Nanobody against a TIGR02444 family protein: interface substitutions, one trial at a time

The target is a TIGR02444 family protein from Gammaproteobacteria.

Target sequence: MTMQSTSLWDFSNQLYNREGIASVCLRLQDEYRLDVNLLLFCCWCAHFERELPEETWEKILDFSNQWKSQVIQPLREVRKWMKLESSPYSQENQFFVLRERIKMDELAAEKIHQEFIESNLQNLLETKTEFSNARANSLITKLLQTYKIEKDGEINALLETLIKAAKDSADVK

Starting binder, a nanobody numbered sequentially along the chain: QVQLVESGGGLVQPGRSLRLSCAASGYYFRSLITAWYRQAPGKQRELVASIDRDGDTDYADSVKGRFTISRDNGKNTVYLQMNSLKPEDTAVYYCNVYLQDYWGQGTQVTVSS

Structure prediction before any mutation:
Amino acid sequence: MTMQSTSLWDFSNQLYNREGIASVCLRLQDEYRLDVNLLLFCCWCAHFERELPEETWEKILDFSNQWKSQVIQPLREVRKWMKLESSPYSQENQFFVLRERIKMDELAAEKIHQEFIESNLQNLLETKTEFSNARANSLITKLLQTYKIEKDGEINALLETLIKAAKDSADVK
Amino acid sequence: QVQLVESGGGLVQPGRSLRLSCAASGYYFRSLITAWYRQAPGKQRELVASIDRDGDTDYADSVKGRFTISRDNGKNTVYLQMNSLKPEDTAVYYCNVYLQDYWGQGTQVTVSS
Repeated sequence: MTMQSTSLWDFSNQLYNREGIASVCLRLQDEYRLDVNLLLFCCWCAHFERELPEETWEKILDFSNQWKSQVIQPLREVRKWMKLESSPYSQENQFFVLRERIKMDELAAEKIHQEFIESNLQNLLETKTEFSNARANSLITKLLQTYKIEKDGEINALLETLIKAAKDSADVK
Repeated sequence: QVQLVESGGGLVQPGRSLRLSCAASGYYFRSLITAWYRQAPGKQRELVASIDRDGDTDYADSVKGRFTISRDNGKNTVYLQMNSLKPEDTAVYYCNVYLQDYWGQGTQVTVSS
């Protein structure tokens, strides 16, 4: 295929904006402690014909764990604390502006996470192909096993919904 | 390229309401963090309201309780409902999606007797 492929960031945003998907992702994150960026990455990979080498997978997970714990999660905790009505500064414009900047930085950190993932894949994902449910399920199962998350009927339904939506997202013109 | 088009501005009397729209067009709609800014003549652009991908909203003190930001993901549109308008709300209003470097021409809101 000679046409430009949708980046992981653009794919993730398209998928997240599909009806019901933000809620599915939030539940997977909050109830099952799954990293949504890694989930979306797995779905994105299902549009390509190559499998990931184990070394590449491990490198991506190592970065993801460190980046989340050292950057994303601390920014998220600050943002959440600043929303509390009990904060002595919650009614001040400077507080509002600072909190908005922190939200922007948290989002930028999520983008950096996905750009790191994609930069490690430039030579490995050469050809976009028809979306493979089997590849998506295989990668997500590997992710669940890595983080020791057991499947049940509810998580399976949530993941099936996400995978169906992911099939349609990378085919925007 | 994503394009952002603001609309819904106009001339209104104090105490009236307006609803601004920000529509995304082009390749992709992005539902990241969307914010409304405003710039009055001779003043710096100021952040007015934002809505994140989870629907959490935030407002500048000067508009809190009077303005409401909302989003219709099915229409790729973000709204700013402006109630109880005051002369100091007079400005050009711009929408922006965080991390995107796109600004439209904005929409003029004038609140005057």

Both the structures and the effects described here are computed, not measured: each effect comes from comparing how a structure prediction model scored the interface before and after a change.

1. The first trial was L32E, in CDR1. The binder's Leu32 packed against Trp9 and Asn13 of the target. Introduced into the starting design, L32E was predicted to produce a large loss in binding, so the start remained the best design so far. The new Glu32 only grazed target Trp9, Asn13 and Leu107. A likely reason is that a charged side chain replaced a greasy one beside an aromatic residue without finding a partner of its own.

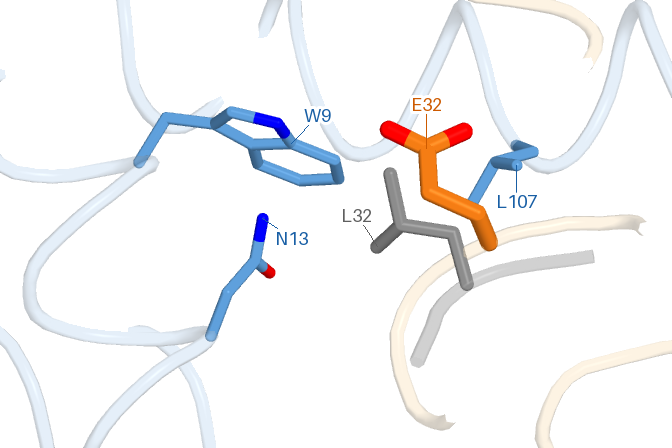
L32E in close-up, with the old side chain in gray, the new one in orange and target residues Trp9, Asn13 and Leu107 in blue. In every panel, a dashed line is a polar contact in that particular model; the text follows the consensus of the predictions, so the two can differ.

2. Next came R53I, in CDR2. The binder's Arg53 packed on target Tyr16 and formed a salt bridge with target Glu110. With R53I, the binder was predicted to hold the target far less firmly, and the substitution was dropped. The model no longer placed residue 53 reliably against the target, so there are no new contacts to read. Isoleucine carries no charge, so the salt bridge to Glu110 could not survive, which probably accounts for at least part of the loss.

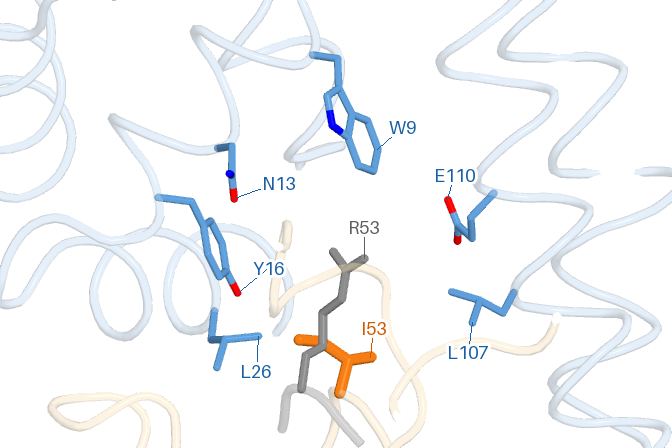
R53I in close-up, with target residues Trp9, Asn13, Tyr16, Leu26, Leu107 and Glu110.

3. Trial 3 returned to position 32 with L32W, again replacing the leucine that packed on target Trp9 and Asn13. Should L32W be adopted, the target was expected to be held much more weakly, so Leu32 stayed. The new Trp32 still packed on target Trp9 but lost Asn13, and the whole binding pose shifted. Tryptophan is much bulkier than leucine, and it may simply not have fitted without pushing the binder out of place.

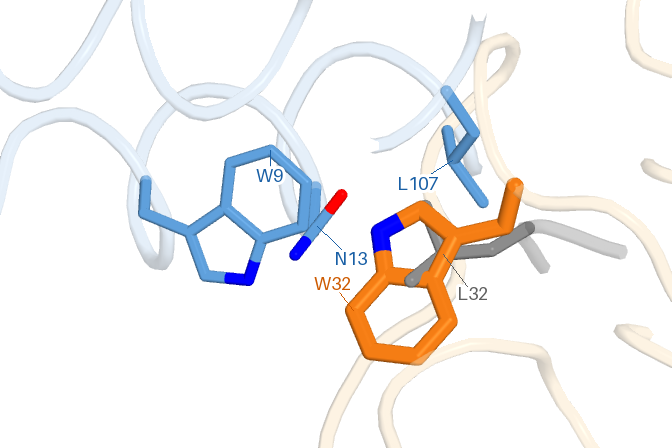
L32W in close-up, with target residues Trp9, Asn13 and Leu107.

4. Trial 4 was R30G, in CDR1. The binder's Arg30 did little at the interface, brushing only target Asn13 and Asn17. If R30G was made, binding to the target was predicted to be better, and the substitution was carried forward. Gly30 itself made only slight contact with target Tyr16 and Asn17, but its neighbors gained: the binder's Tyr28 now packed on Asn17, and the backbone of its Asn73 hydrogen-bonded to the same residue. Removing a long side chain may have let these parts of the binder settle closer.

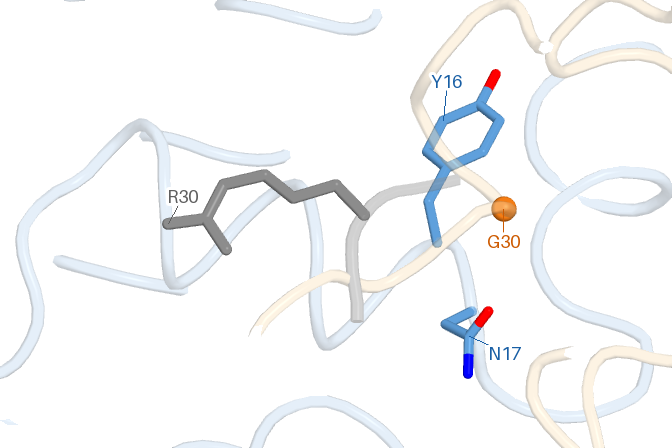
R30G in close-up, with the old binder laid onto the new pose and target residues Tyr16 and Asn17 shown.

5. Trial 5 was S31G, right beside the previous change. The binder's Ser31 hydrogen-bonded to target Asn13 and packed on Asn13 and Tyr16. The verdict on the S31G variant was a predicted improvement, and it became the best design so far. Gly31 kept only light contact with Asn13, Tyr16 and Leu107 of the target. In exchange, two framework side chains of the binder gained hydrogen bonds: Asn73 to the backbone of target Tyr16, and Asn76 to target Asn17. Those gains may have outweighed what the serine gave up.

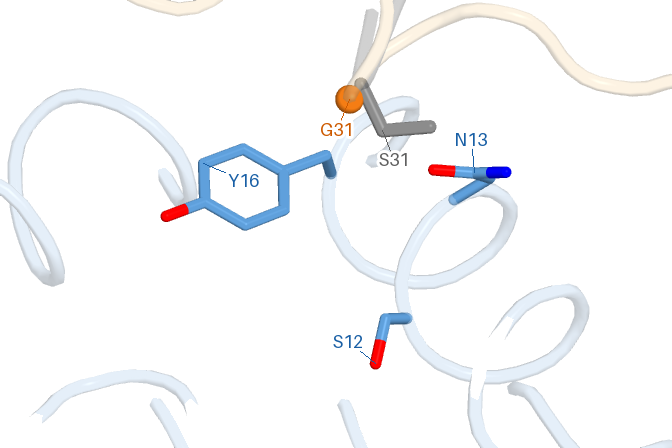
S31G in close-up, with target residues Ser12, Asn13 and Tyr16.

6. Trial 6 was Q100E, in CDR3, where the binder's Gln100 merely skimmed target Lys111. Introduced into the best design so far, Q100E was predicted to produce no net change in binding, and it was not kept. Glu100 touched target Trp9 and Lys111 only lightly, while the binder's Asp61 picked up packing on target Gln91. An acid near a lysine sounds favorable, but contact this slight probably leaves the charge little to do.

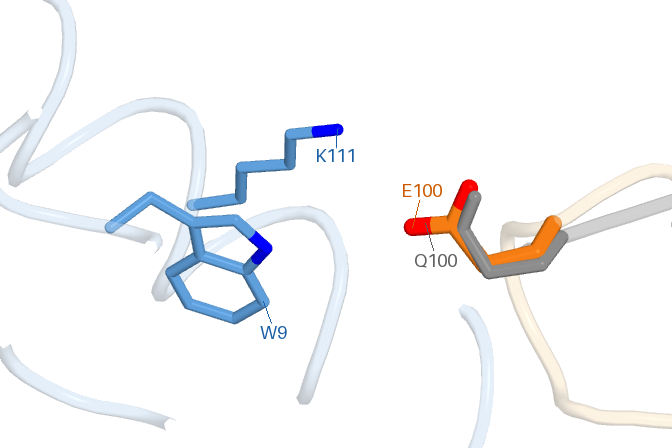
Q100E in close-up, with target residues Trp9 and Lys111.

7. Trial 7 was G30R, which put back the original arginine, now next to Gly31. Gly30's backbone hydrogen-bonded to target Asn17. With G30R, the binder was predicted to hold the target far less firmly, and Gly30 stayed. Arg30 did pack on Asn17, and the binder's Asp58 and Asp61 gained packing on target Phe96 and Gln91. However, the binder's Leu32 lost its packing on target Trp9 and Asn13, and Asn73 lost its hydrogen bond to the backbone of Tyr16. The bulk of arginine probably disturbed the surrounding loop.

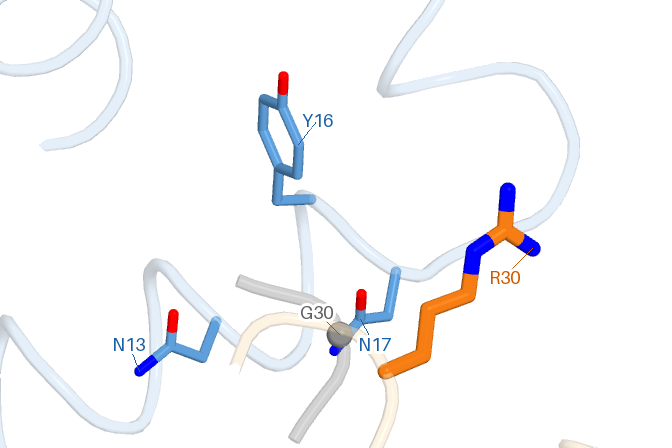
G30R in close-up, with target residues Asn13, Tyr16 and Asn17.

8. Trial 8 was R53V, at the arginine that packed on target Tyr16 and paired with target Glu110. Should R53V be adopted, the target was predicted to be held much more weakly, so Arg53 was retained. Val53 reached only the edge of target Leu26, and the pose moved. The binder's Tyr28 gained a backbone hydrogen bond to target Asn17 but lost its packing on Gln14, while Asp54 came off Leu26 and Asn73 lost Tyr16. As with isoleucine, a short, uncharged side chain cannot replace the salt bridge.

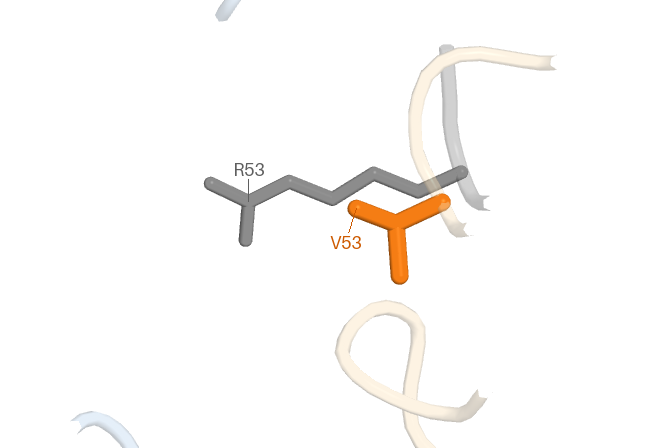
R53V in close-up, with the old binder laid onto the new pose and no target residue close enough to be drawn.

9. Trial 9 combined three substitutions, L32E/R53K/Y98Q. In the binder, Leu32 packed on target Trp9 and Asn13, Arg53 packed on Tyr16 and bridged to Glu110, and Tyr98 packed on Met104 and hydrogen-bonded to Glu100. If all three were made, binding was predicted to be better, and the set was carried forward. Glu32 now hydrogen-bonded to target Trp9 and Asn13 and packed on both. Lys53 kept both of arginine's contacts, as its matching charge would suggest, while Gln98 barely met Glu100 and Met104. The binder's Tyr28 also gained packing and a backbone hydrogen bond on Asn13. Which substitution deserves the credit cannot be told from this trial.

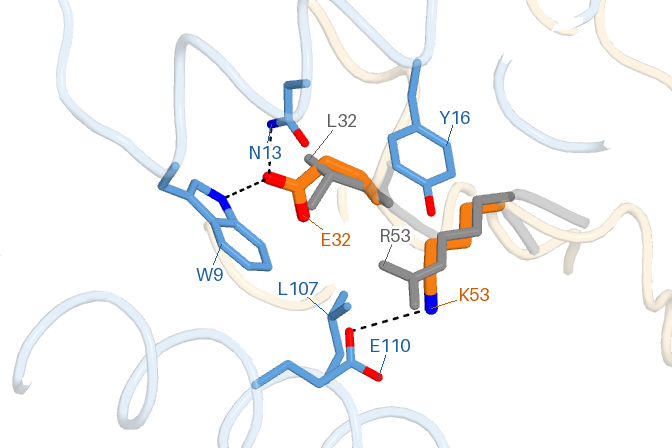
L32E and R53K in close-up, with target residues Trp9, Asn13, Tyr16, Leu107 and Glu110.

10. Trial 10 was I33L/K53F/Q98Y. The binder's Ile33 packed on target Lys103 and Leu107, Lys53 packed on Tyr16 and bridged to Glu110, and Gln98 made only faint contact. The verdict on this variant was a badly impaired binder, by prediction, and it was set aside. Phe53 packed on target Arg79, Glu106 and Leu107, Leu33 on Lys103 and Met104, and Tyr98 on Met104. The binder's Asp54 even gained a salt bridge with Arg79. Yet the bridge to Glu110 was gone, since phenylalanine has no charge, and that is a plausible contributor, though the three changes were not separated.

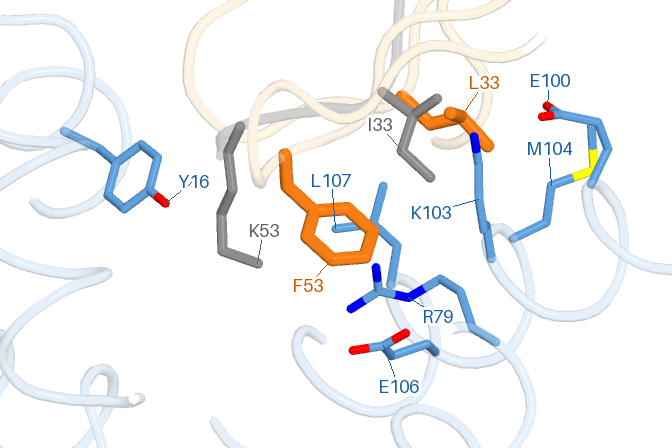
K53F and I33L in close-up, with target residues Tyr16, Arg79, Glu100, Lys103, Met104, Glu106 and Leu107.

11. Trial 11 was D58H, in CDR2. The binder's Asp58 formed salt bridges with Lys83, Arg99 and Lys103 of the target and packed on Phe96, despite sitting near the like-charged Glu100. Introduced into the best design so far, D58H was predicted to produce a large loss in binding, and Asp58 stayed. The model gave no dependable placement for His58. Histidine is larger than aspartate and lacks its negative charge, and the two differences together may explain the result.

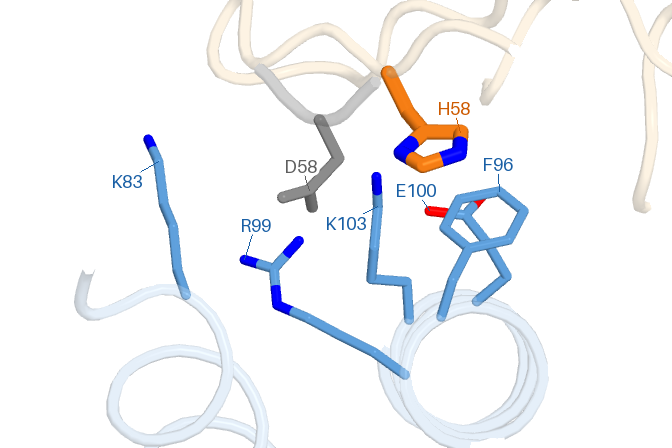
D58H in close-up, with target residues Lys83, Phe96, Arg99, Glu100 and Lys103.

12. Trial 12 was Y28F/G30R/E32Y, all in CDR1. The binder's Tyr28 packed on target Asn13, Gln14 and Asn17 and gave Asn13 a backbone hydrogen bond, Gly30 did the same for Asn17, and Glu32 hydrogen-bonded to and packed on Trp9 and Asn13. With these substitutions, the binder was predicted to hold the target far less firmly, and none was kept. No new contact could be assigned with confidence. Arg30 had already looked costly by itself in trial 7, so it probably contributed, but the shares of the other two remain unknown.

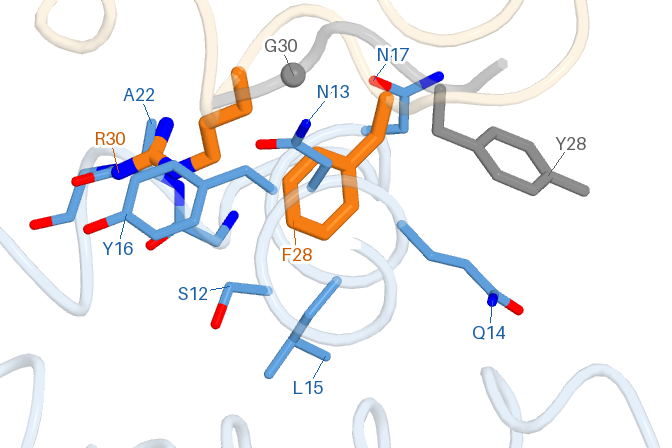
Y28F and G30R in close-up, with the variant laid onto the earlier design's pose and target residues Ser12, Asn13, Gln14, Leu15, Tyr16, Asn17, Ile21, Ala22 and Ser23 shown.

13. Trial 13 was S50L, in CDR2. The binder's Ser50 hydrogen-bonded to target Glu100 and Lys103. Should S50L be adopted, the target was expected to be held much more weakly, and the serine stayed. Leu50 had no reliable placement at the interface. Its side chain is larger and cannot hydrogen-bond, a poor match for two charged neighbors.

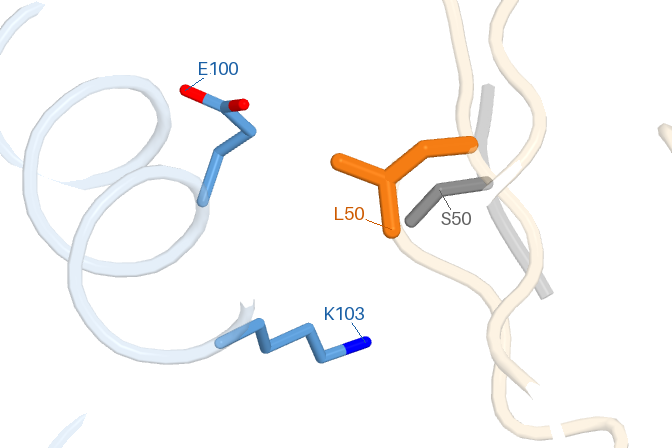
S50L in close-up, with target residues Glu100 and Lys103.

14. Trial 14 was Y28P/F29I/D56E. The binder's Tyr28 made the contacts described in trial 12, Phe29 only brushed target Asn13 and Asn17, and Asp56 formed salt bridges with Arg79, Lys83 and Arg99. If these substitutions were made, binding was predicted to be comparable, so the best design so far stood. Pro28 kept its backbone hydrogen bond to Asn13 but no longer packed on Asn17. Glu56 kept all three salt bridges, as an acid of the same charge plausibly could. Elsewhere, the binder's Glu32 and Leu99 lost packing on Trp9, and Asn73 lost its backbone bond to Asn17.

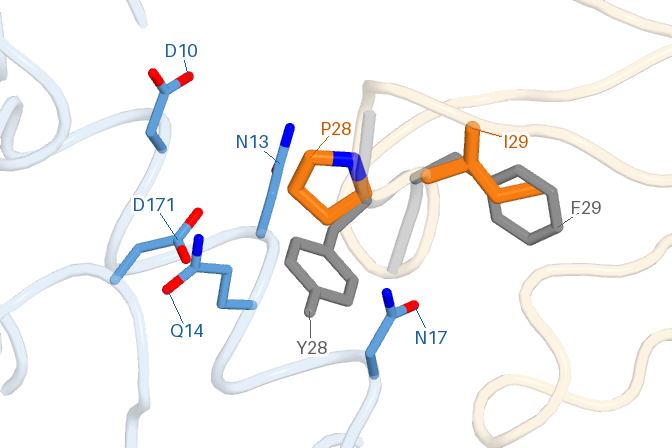
Y28P and F29I in close-up, with target residues Asp10, Asn13, Gln14, Asn17 and Asp171.

15. Trial 15 was Y28F/D56E/D58S, touching the same Tyr28 and Asp56 along with Asp58 and its salt bridges to Lys83, Arg99 and Lys103. The verdict on this variant was a predicted equivalent, and it was not carried forward. Phe28 kept every contact of Tyr28. Glu56 still bridged to target Arg79 and Arg99 and packed on Lys83. Ser58 gave up the salt bridges but hydrogen-bonded to Glu100 and Lys103 and still packed on Phe96. Being small and polar, and free of aspartate's repulsion with Glu100, serine may have partly made up for the lost charge.

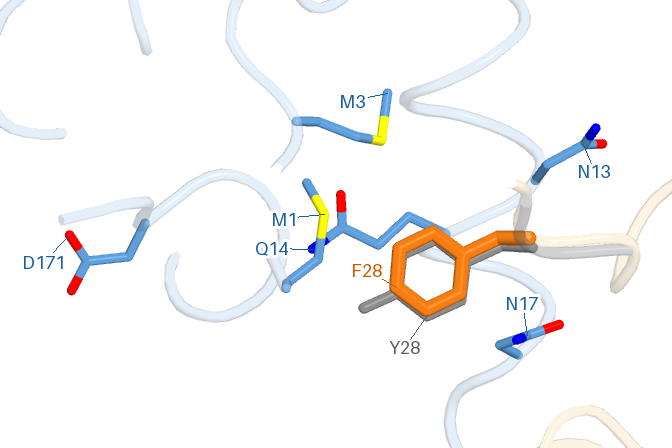
Y28F in close-up, with target residues Met1, Met3, Asn13, Gln14, Asn17 and Asp171.

16. Trial 16 was I33L alone, at the isoleucine that packed on target Lys103 and Leu107. Introduced into the best design so far, I33L was predicted to produce no net change in binding, and Ile33 stayed. Leu33 packed on Lys103 and Met104 instead, one greasy contact traded for another by a side chain of the same size and character.

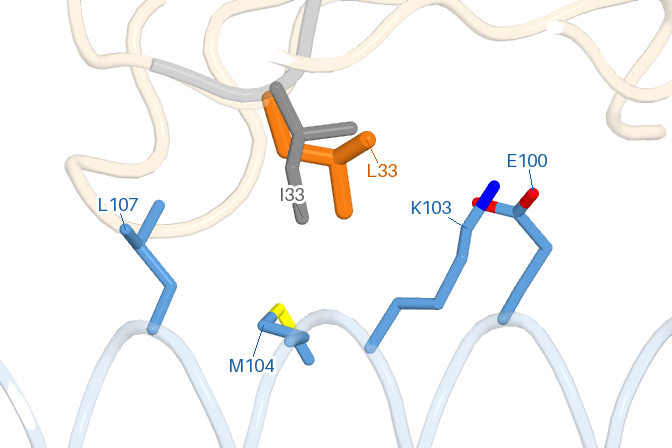
I33L in close-up, with target residues Glu100, Lys103, Met104 and Leu107.

The overall best was therefore the design from trial 9, which carries R30G/S31G/L32E/R53K/Y98Q relative to the start and is predicted to bind far more strongly than it.

Final binder sequence: QVQLVESGGGLVQPGRSLRLSCAASGYYFGGEITAWYRQAPGKQRELVASIDKDGDTDYADSVKGRFTISRDNGKNTVYLQMNSLKPEDTAVYYCNVQLQDYWGQGTQVTVSS

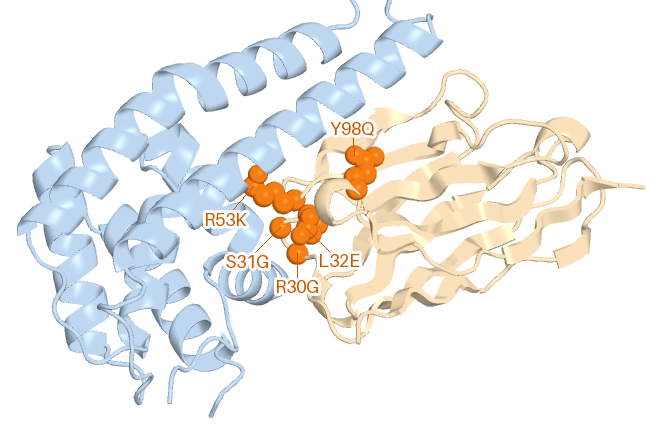
The whole final complex, with the target in pale blue, the binder in pale orange and the side chains that differ from the start as orange spheres.

What this target wants from a binder, as far as the predictions go, is a compact CDR1 and well-placed charge in CDR2. At position 30 they favor glycine over arginine, a preference seen in both directions, and at 31 glycine over serine. Position 53 calls for a long, positively charged side chain to meet target Glu110 and Tyr16: arginine and lysine both kept those contacts, isoleucine and valine fared badly, and phenylalanine failed in company with other changes. Position 56 favors an acid facing target Arg79, Lys83 and Arg99, and glutamate seemed to serve about as well as aspartate, though only in combinations. Position 50 favors a small polar residue near Glu100 and Lys103, not a leucine. Position 58 suits aspartate, and serine was tolerated alongside other changes, but histidine is best avoided.

Position 32 depends on its surroundings. Glutamate looked poor in the starting design yet sat well in the trial 9 combination, after both glycines were in place, and no trial shows which change made the difference. Tryptophan is disfavored there. Position 33 accepts isoleucine or leucine. Position 28 tolerated phenylalanine and proline in some combinations, position 100 seemed indifferent to glutamate, and the worth of glutamine at 98 was never isolated.